# Designing a minibinder against ribosomal protein bS6m

The target is small ribosomal subunit protein bS6m from Propithecus coquereli.

Target sequence: MPRYELALILKAMQRPETAAALKRTIEALMDRGAVVRALENLGERALPYKMSVHSQRHSRGGYFLVDFYAPTTAVESMMEHLSRDIDVIRPNIIKHPLTQEVKECEGIVPVPLEEKLYSTKKKKK

Starting binder sequence: GDKERAKRLEEIVKERKKEVREKYPNAPKEKLELFDRLMEQLVDMIDFFEDESEIEKFLDILESQLQ

The predicted pose of the binder on its target:
Amino acid sequence: MPRYELALILKAMQRPETAAALKRTIEALMDRGAVVRALENLGERALPYKMSVHSQRHSRGGYFLVDFYAPTTAVESMMEHLSRDIDVIRPNIIKHPLTQEVKECEGIVPVPLEEKLYSTKKKKK
Amino acid sequence: GDKERAKRLEEIVKERKKEVREKYPNAPKEKLELFDRLMEQLVDMIDFFEDESEIEKFLDILESQLQ
């Protein structure tokens, strides 16, 4: 199974609500066949720009990283699930940078945190 | 306060490590080590939980990866 990283920005909420949102996110991953590898709390931070999602404007969010293995087919389904979650400001799933690190045909550059959190698979701006 | 909570969390970690090894005696060592690491990461996130029982519930979810 390929290895992915979910960069998750949750709505600024009280601790019980934030924990519940993270927990249901992990459950949804595992329901889709994922194996969670690591969890990291990056803390509540100001967003680099105000984001409007689910009819609310946000200037702050709770930042998390989830490292997991999953079938390729689960990624799109998981993104759709997260996009409907009203407590999720921004989900972004990228292929983990270390998945192909053993191959030395090209330089390996770590993906900056900003790119993990805000990048999309769409064309650059 | 925080030191008393940290001590309770250490006890939770210690007990769960033992419990999962008894419950899943055939689990590969790599999966057990992964579970232990995830458990420590959850403890590092205690500030996002109301109490230690929420950590236990989260561990129950992650424990299913040992099956």
């Amino acid at each position: 199974m390929p290895r992915y990283e979910l960069a998750l920005i949750l709505k600024a909420m009280q601790r019980p609500e934030t924990a519940a949102a993270l927990k249901r996110t992990i459950e949804a991953l595992m329901d889709r066949g994922a194996v969670v590898r690591a969890l990291e709390n990056l803390g509540e931070r100001a967003l680099p720009y105000k984001m409007s999602v689910h009819s609310q404007r946000h200037s702050r969010g709770g930042y998390f990283l989830v490292d997991f293995y999953a079938p390729t087919t689960a990624v799109e389904s998981m993104m759709e699930h997260l996009s409907r979650d009203i407590d999720v400001i921004r989900p972004n799933i990228i292929k983990h940078p270390l998945t192909q690190e053993v191959k030395e045909c090209e330089g390996i550059v770590p993906v900056p945190l900003e790119e993990k959190l805000y990048s999309t698979k769409k064309k650059k701006k | 306060g925080d030191k008393e909570r940290a001590k309770r969390l250490e006890e939770i970690v210690k007990e769960r490590k033992k419990e999962v090894r008894e419950k899943y005696p055939n689990a590969p060592k790599e999966k057990l080590e992964l579970f232990d690491r995830l458990m420590e990461q959850l403890v590092d996130m205690i500030d996002f939980f109301e109490d230690e029982s929420e950590i236990e519930k989260f561990l129950d979810i992650l424990e299913s990866q040992l099956q």

All structures and binding outcomes here come from computation, and none has been measured.

## 1. Variant Q41N, L62F

Binder Q41, in helix 2, lies against target A38 and L39 and hydrogen-bonds to the L39 backbone. Binder L62, in helix 3, only grazes target I26, M30 and V36. What is the expected effect of Q41N with L62F?

Prediction: Binding is greatly enhanced, and this variant becomes the current lead.

N41 keeps the hydrogen bond, while F62 settles against target I26 and V36. The ring probably fills hydrophobic space that leucine hardly reaches, though either replacement may contribute.

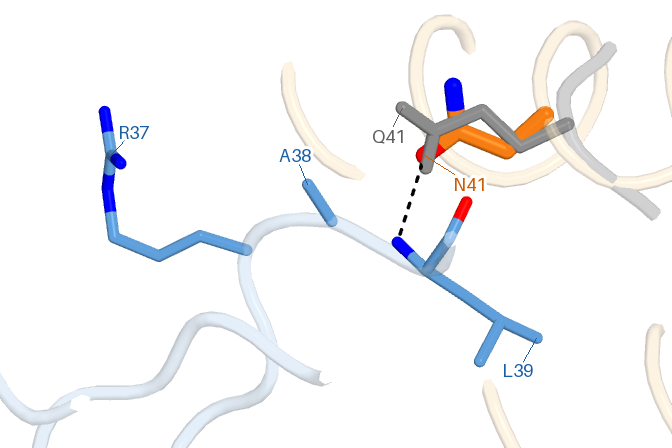
Q41N beside target R37, A38 and L39, with the old side chain gray, the new one orange and target residues blue. Throughout, dashed lines are the polar contacts of just the one model drawn; the text counts only contacts that most of the models share.

## 2. Variant F48V

Binder F48, in helix 2, touches target T18, A19, L22 and F64. After F48V, how does binding compare with the current lead?

Prediction: It is comparable, and the lead stays.

V48 rests on target N41 and F64, and binder M45 also reaches F64. This repacking may make up for the missing ring.

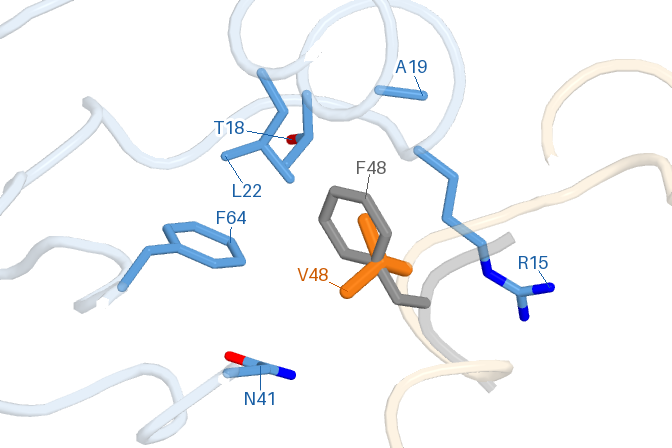
F48V with target R15, T18, A19, L22, N41 and F64.

## 3. Variant M45F, E50K

Binder M45, in helix 2, contacts target L39 and N41, while loop residue E50 meets target R15 and P16. Do M45F and E50K make a better or a worse binder?

Prediction: A much worse binder, so both are dropped.

F45 adds target L22, E40 and F64 to its neighbors, but K50 finds no stable partner. The rigid ring may fit awkwardly, or target R15 may repel the lysine.

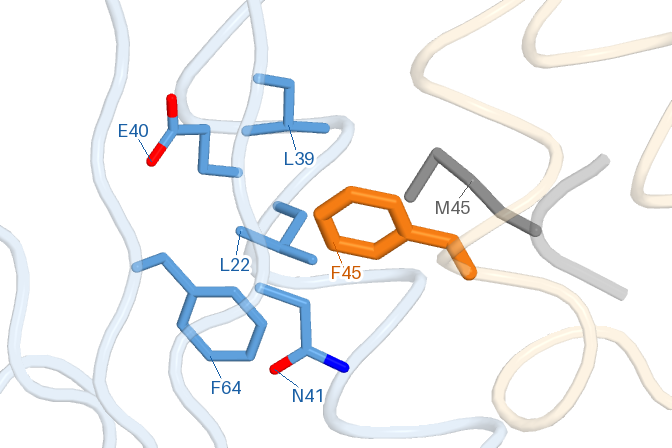
M45F among target L22, L39, E40, N41 and F64.

## 4. Variant F58M

Binder F58, in helix 3, lies across target A19, L22, K23 and I26. What does F58M do to the interaction?

Prediction: It loosens the interaction, and F58 stays.

M58 holds only target K23. A slim, flexible chain apparently cannot cover this face of the target helix as a broad ring does.

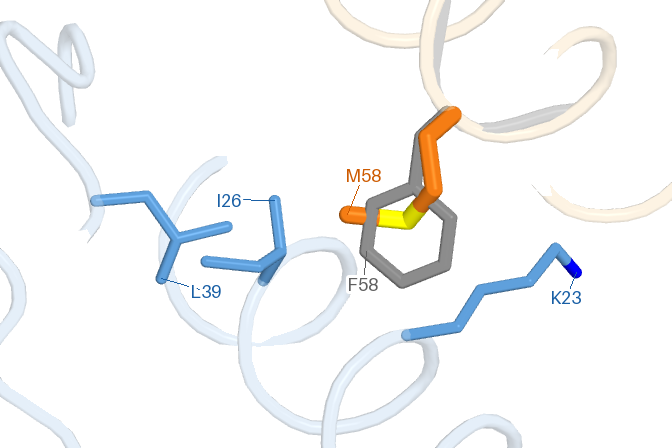
F58M near target K23, I26 and L39, with the old binder laid onto the new pose.

## 5. Variant M45L

Binder M45 sits against target L39 and N41 in the lead. How is M45L expected to affect binding?

Prediction: Binding is sharply diminished, and M45 is retained.

Leucine touches the same residues, so the contacts do not explain the drop. The site may need methionine's unbranched flexibility, which would also fit the result with M45F and E50K.

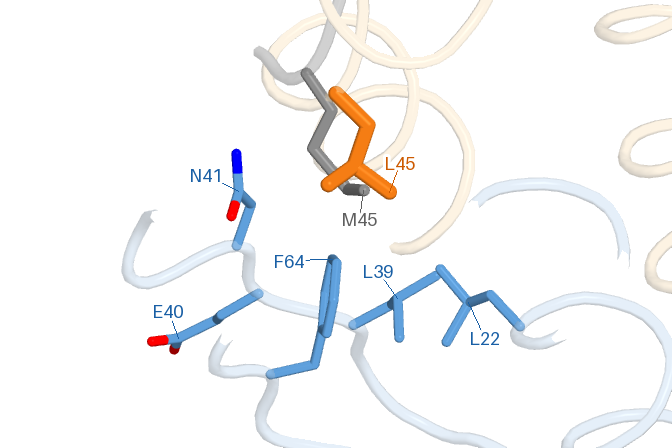
M45L amid target L22, L39, E40, N41 and F64.

## 6. Variant E50V, F58L

Binder E50 touches target R15 and P16, and binder F58 covers target A19, L22, K23 and I26. Following E50V and F58L, how does the binder compare with the lead?

Prediction: It binds less well and is set aside.

V50 keeps the glutamate's partners, whereas L58 retains only target K23. The resemblance to F58M suggests that losing the ring hurts, although losing the charge at 50 could matter too.

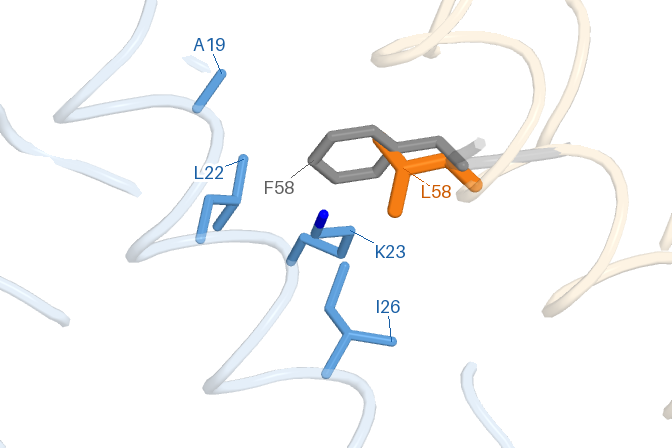
F58L facing target A19, L22, K23 and I26.

## 7. Variant F62Y

Binder F62 nestles against target I26 and V36. Is the binder better or worse with F62Y?

Prediction: Far worse, so F62 remains.

Y62 only skims target I26, M30, V36 and L39, and binder F58 loses target I26. Tyrosine adds just a hydroxyl, but this greasy patch probably offers it neither room nor a hydrogen-bond partner.

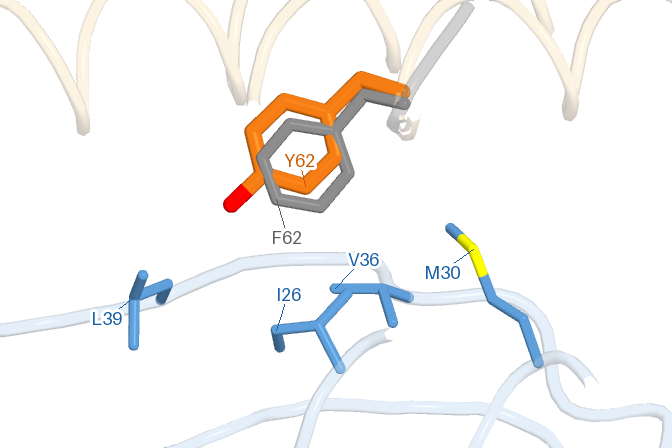
F62Y with target I26, M30, V36 and L39.

## 8. Variant F49W, Q65K

Binder loop residue F49 touches target A19. Binder Q65, in helix 3, contacts target M30, V35 and V36 and hydrogen-bonds to the V36 backbone. What do F49W and Q65K do to the interaction?

Prediction: They loosen it greatly, and neither is kept.

W49 still meets target A19, but K65 keeps only M30 and loses the hydrogen bond. Giving up that anchor on the target strand is a plausible cost, though tryptophan's bulk may share the blame.

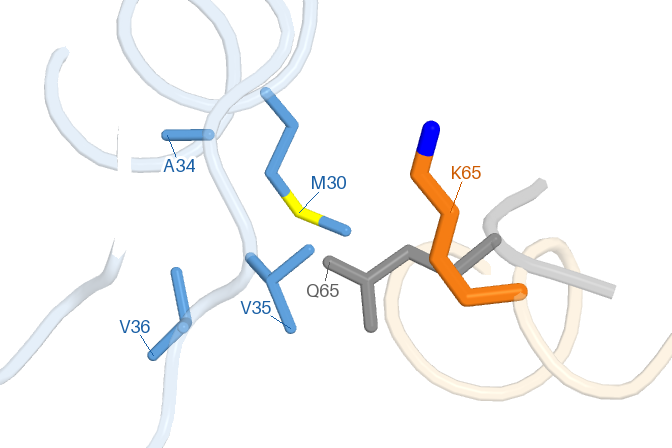
Q65K near target M30, A34, V35 and V36.

## 9. Variant L34I, I55V

Binder L34, in helix 2, leans on target R37, while I55, in helix 3, has no lasting target contact. What effect should L34I and I55V have on binding?

Prediction: Binding is enhanced, and both enter the current lead.

I34 still leans on target R37, V55 stays off the target, and binder F62 gains target M30. The helices may have settled slightly differently, but the contacts single out neither replacement.

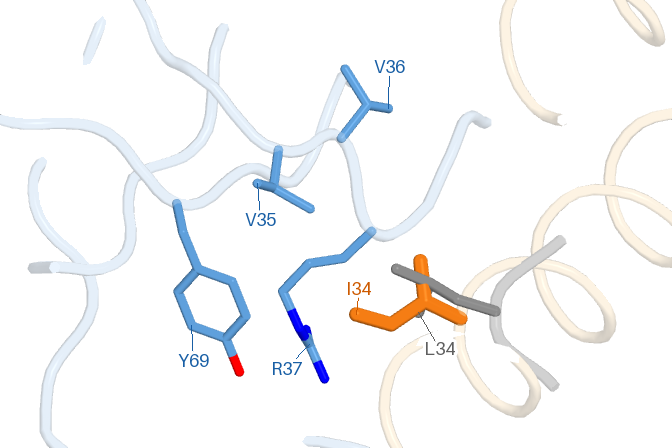
L34I beside target V35, V36, R37 and Y69.

## 10. Variant E50D, F62L

Binder E50 meets target R15 and P16, and binder F62 now engages target I26, M30 and V36. With E50D and F62L, how does binding compare with the lead?

Prediction: It is far weaker, and the lead stands.

D50 forms a salt bridge with target R15, but binder F49 loses its backbone hydrogen bond to that residue. L62 merely brushes target I26 and M30. An underfilled patch would agree with variant 1, although the aspartate may also be costly.

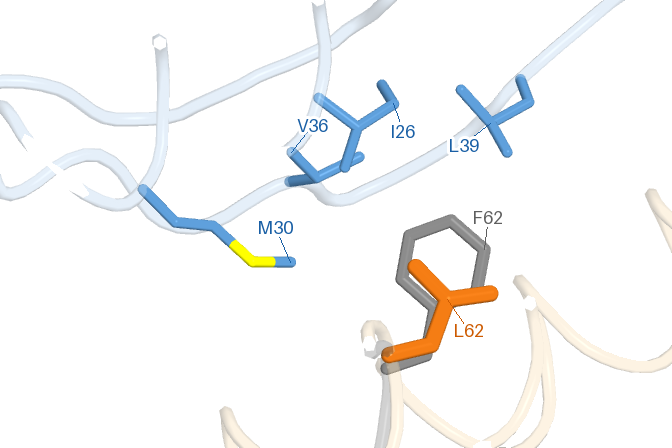
F62L with target I26, M30, V36 and L39.

## 11. Variant F48W, Q65Y

Binder F48 contacts target T18, A19, L22 and F64. Binder Q65 touches target M30 and V35 and hydrogen-bonds to the V36 backbone. Do F48W and Q65Y give a better or a worse binder?

Prediction: A much worse one, and both are discarded.

W48 gains target R15 and N41 but leaves L22, while Y65 preserves the hydrogen bond. Binder F58 loses target A19, and F62 loses target M30, so the added bulk may displace well-seated neighbors.

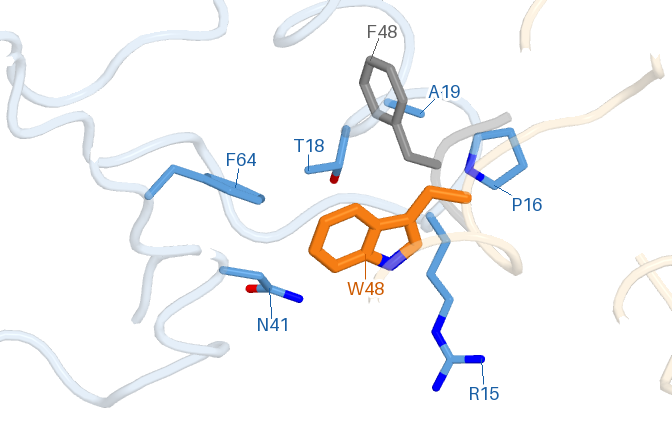
F48W among target R15, P16, T18, A19, N41 and F64, with the old binder laid onto the new pose.

## 12. Variant K57E

Binder K57, in helix 3, lies against target K23. What does K57E do to the interaction?

Prediction: It tightens the interaction, and E57 joins the current lead.

E57 keeps the contact and adds a salt bridge to target K23. Turning a like-charge pairing into an attraction probably explains the gain, which comes despite binder F49 losing its backbone hydrogen bond to target R15.

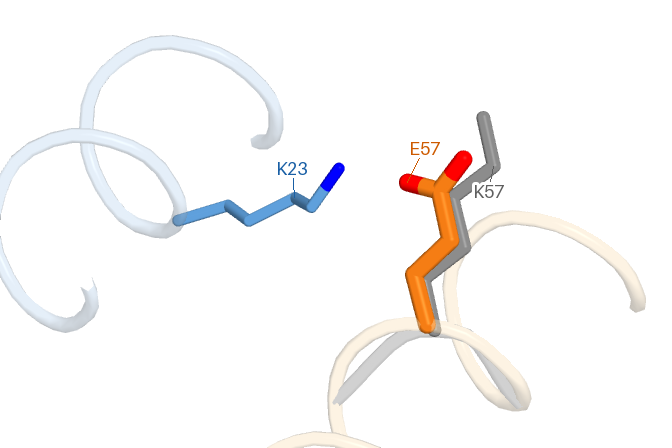
K57E next to target K23.

## 13. Variant D51S, I61L

Binder loop residue D51 has no persistent target contact, while I61, in helix 3, touches target K23, E27 and M30. What is the expected effect of D51S with I61L?

Prediction: Essentially none, and the lead is unchanged.

S51 also stays clear of the target, and L61 trades target K23 for I26. Either branched hydrophobic side chain seems to suit this stretch of helix.

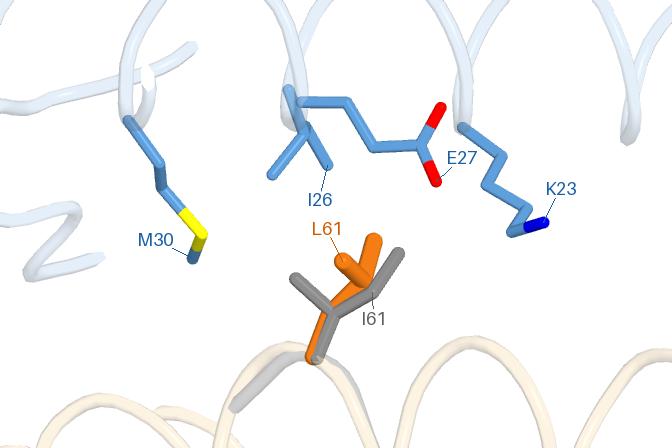
I61L along target K23, I26, E27 and M30.

## 14. Variant D47S, E54L

Binder D47, in helix 2, just brushes target R15, and E54, in helix 3, grazes target P16 and A19. After D47S and E54L, how does the binder compare with the lead?

Prediction: It binds far less well, so both acids stay.

S47 makes a backbone hydrogen bond to target R15, and L54 remains marginal. Binder E50 loses target P16, and F58 loses target A19. Removing negative charge near target R15 may matter more than the light contacts suggest.

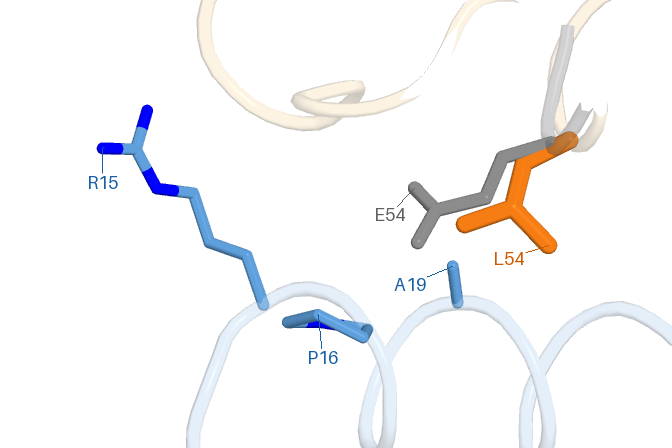
E54L near target R15, P16 and A19.

## 15. Variant L38F, E50D

Binder L38, in helix 2, rests on target V36, R37 and A38, while binder E50 touches target P16. Do L38F and E50D make the binder better or worse?

Prediction: Much worse, and neither is carried forward.

F38 also reaches target L39, and D50 leaves P16 for a salt bridge with R15. These contacts do not explain so large a loss. Both variants containing E50D fare badly, but it is never tried alone.

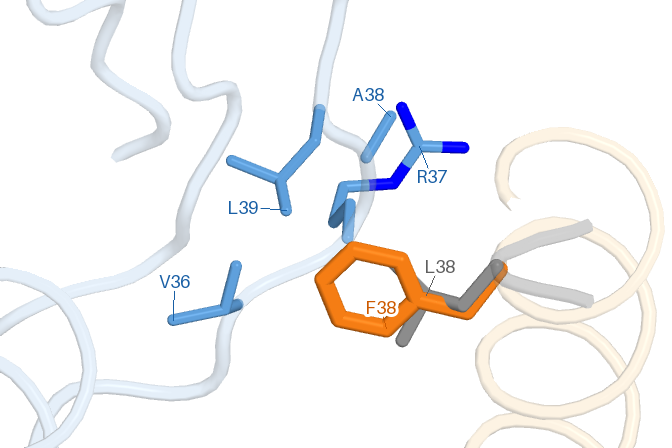
L38F over target V36, R37, A38 and L39.

## 16. Variant N41M, F48L

Binder N41 touches target L39 and hydrogen-bonds to its backbone. Binder F48 contacts target T18, A19, L22 and F64. What do N41M and F48L do to the interaction?

Prediction: They loosen it, and the lead holds.

M41 lies on target A38 and L39 without the hydrogen bond, and L48 keeps only target T18 and F64. Since valine is tolerated at 48, the lost bond is the likelier cause, though this remains an inference.

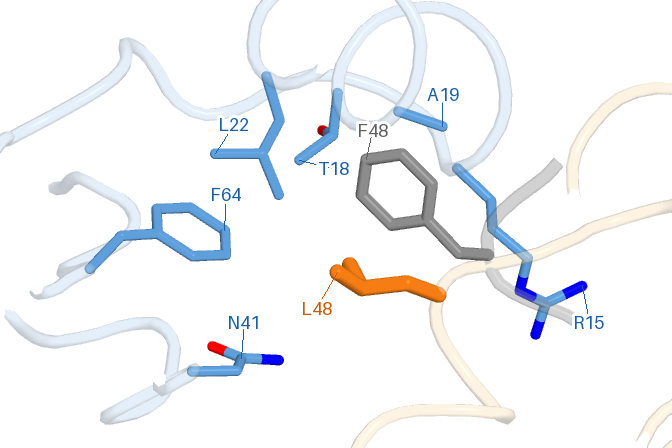
F48L with target R15, T18, A19, L22, N41 and F64.

## The best design

Variant 12 is the best overall, carrying Q41N, L62F, L34I, I55V and K57E. It is predicted to bind far better than the starting design, with a confidently modelled interface.

Final sequence: GDKERAKRLEEIVKERKKEVREKYPNAPKEKLEIFDRLMENLVDMIDFFEDESEVEEFLDIFESQLQ

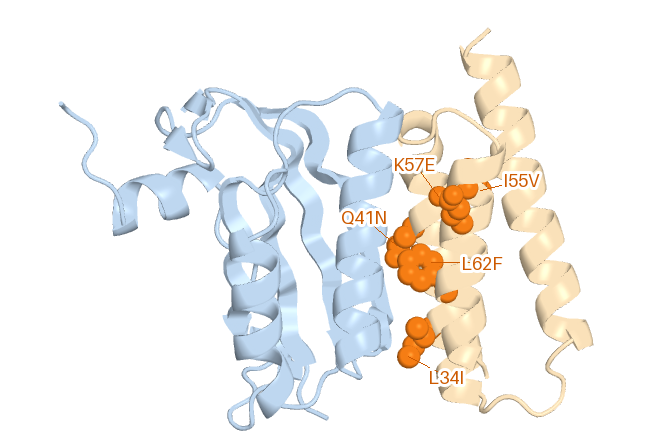
The final complex, with the target pale blue, the binder pale orange and side chains that differ from the start as orange spheres.

## What this target wants

The predictions favor phenylalanine at binder positions 58 and 62, covering the target surface formed by A19, L22, K23, I26, M30 and V36. They also favor methionine at 45, against target L39 and N41, and glutamate at 57, opposite target K23.

Along the target strand, the favored design has amides at binder 41 and 65, hydrogen-bonding to the backbones of target L39 and V36, with I34 and L38 providing aliphatic packing. Binder 48 accepts phenylalanine or valine, and 61 appears to accept isoleucine or leucine.

The predictions argue against smaller side chains at 58, tyrosine at 62 and leucine at 45. Evidence from paired replacements, which is less certain, also discourages leucine at 62, extra bulk at 38, 48 or 65, losing either backbone hydrogen bond, and altering binder D47, E50 or E54 near target R15 and P16. Touching more of the target does not by itself improve predicted binding.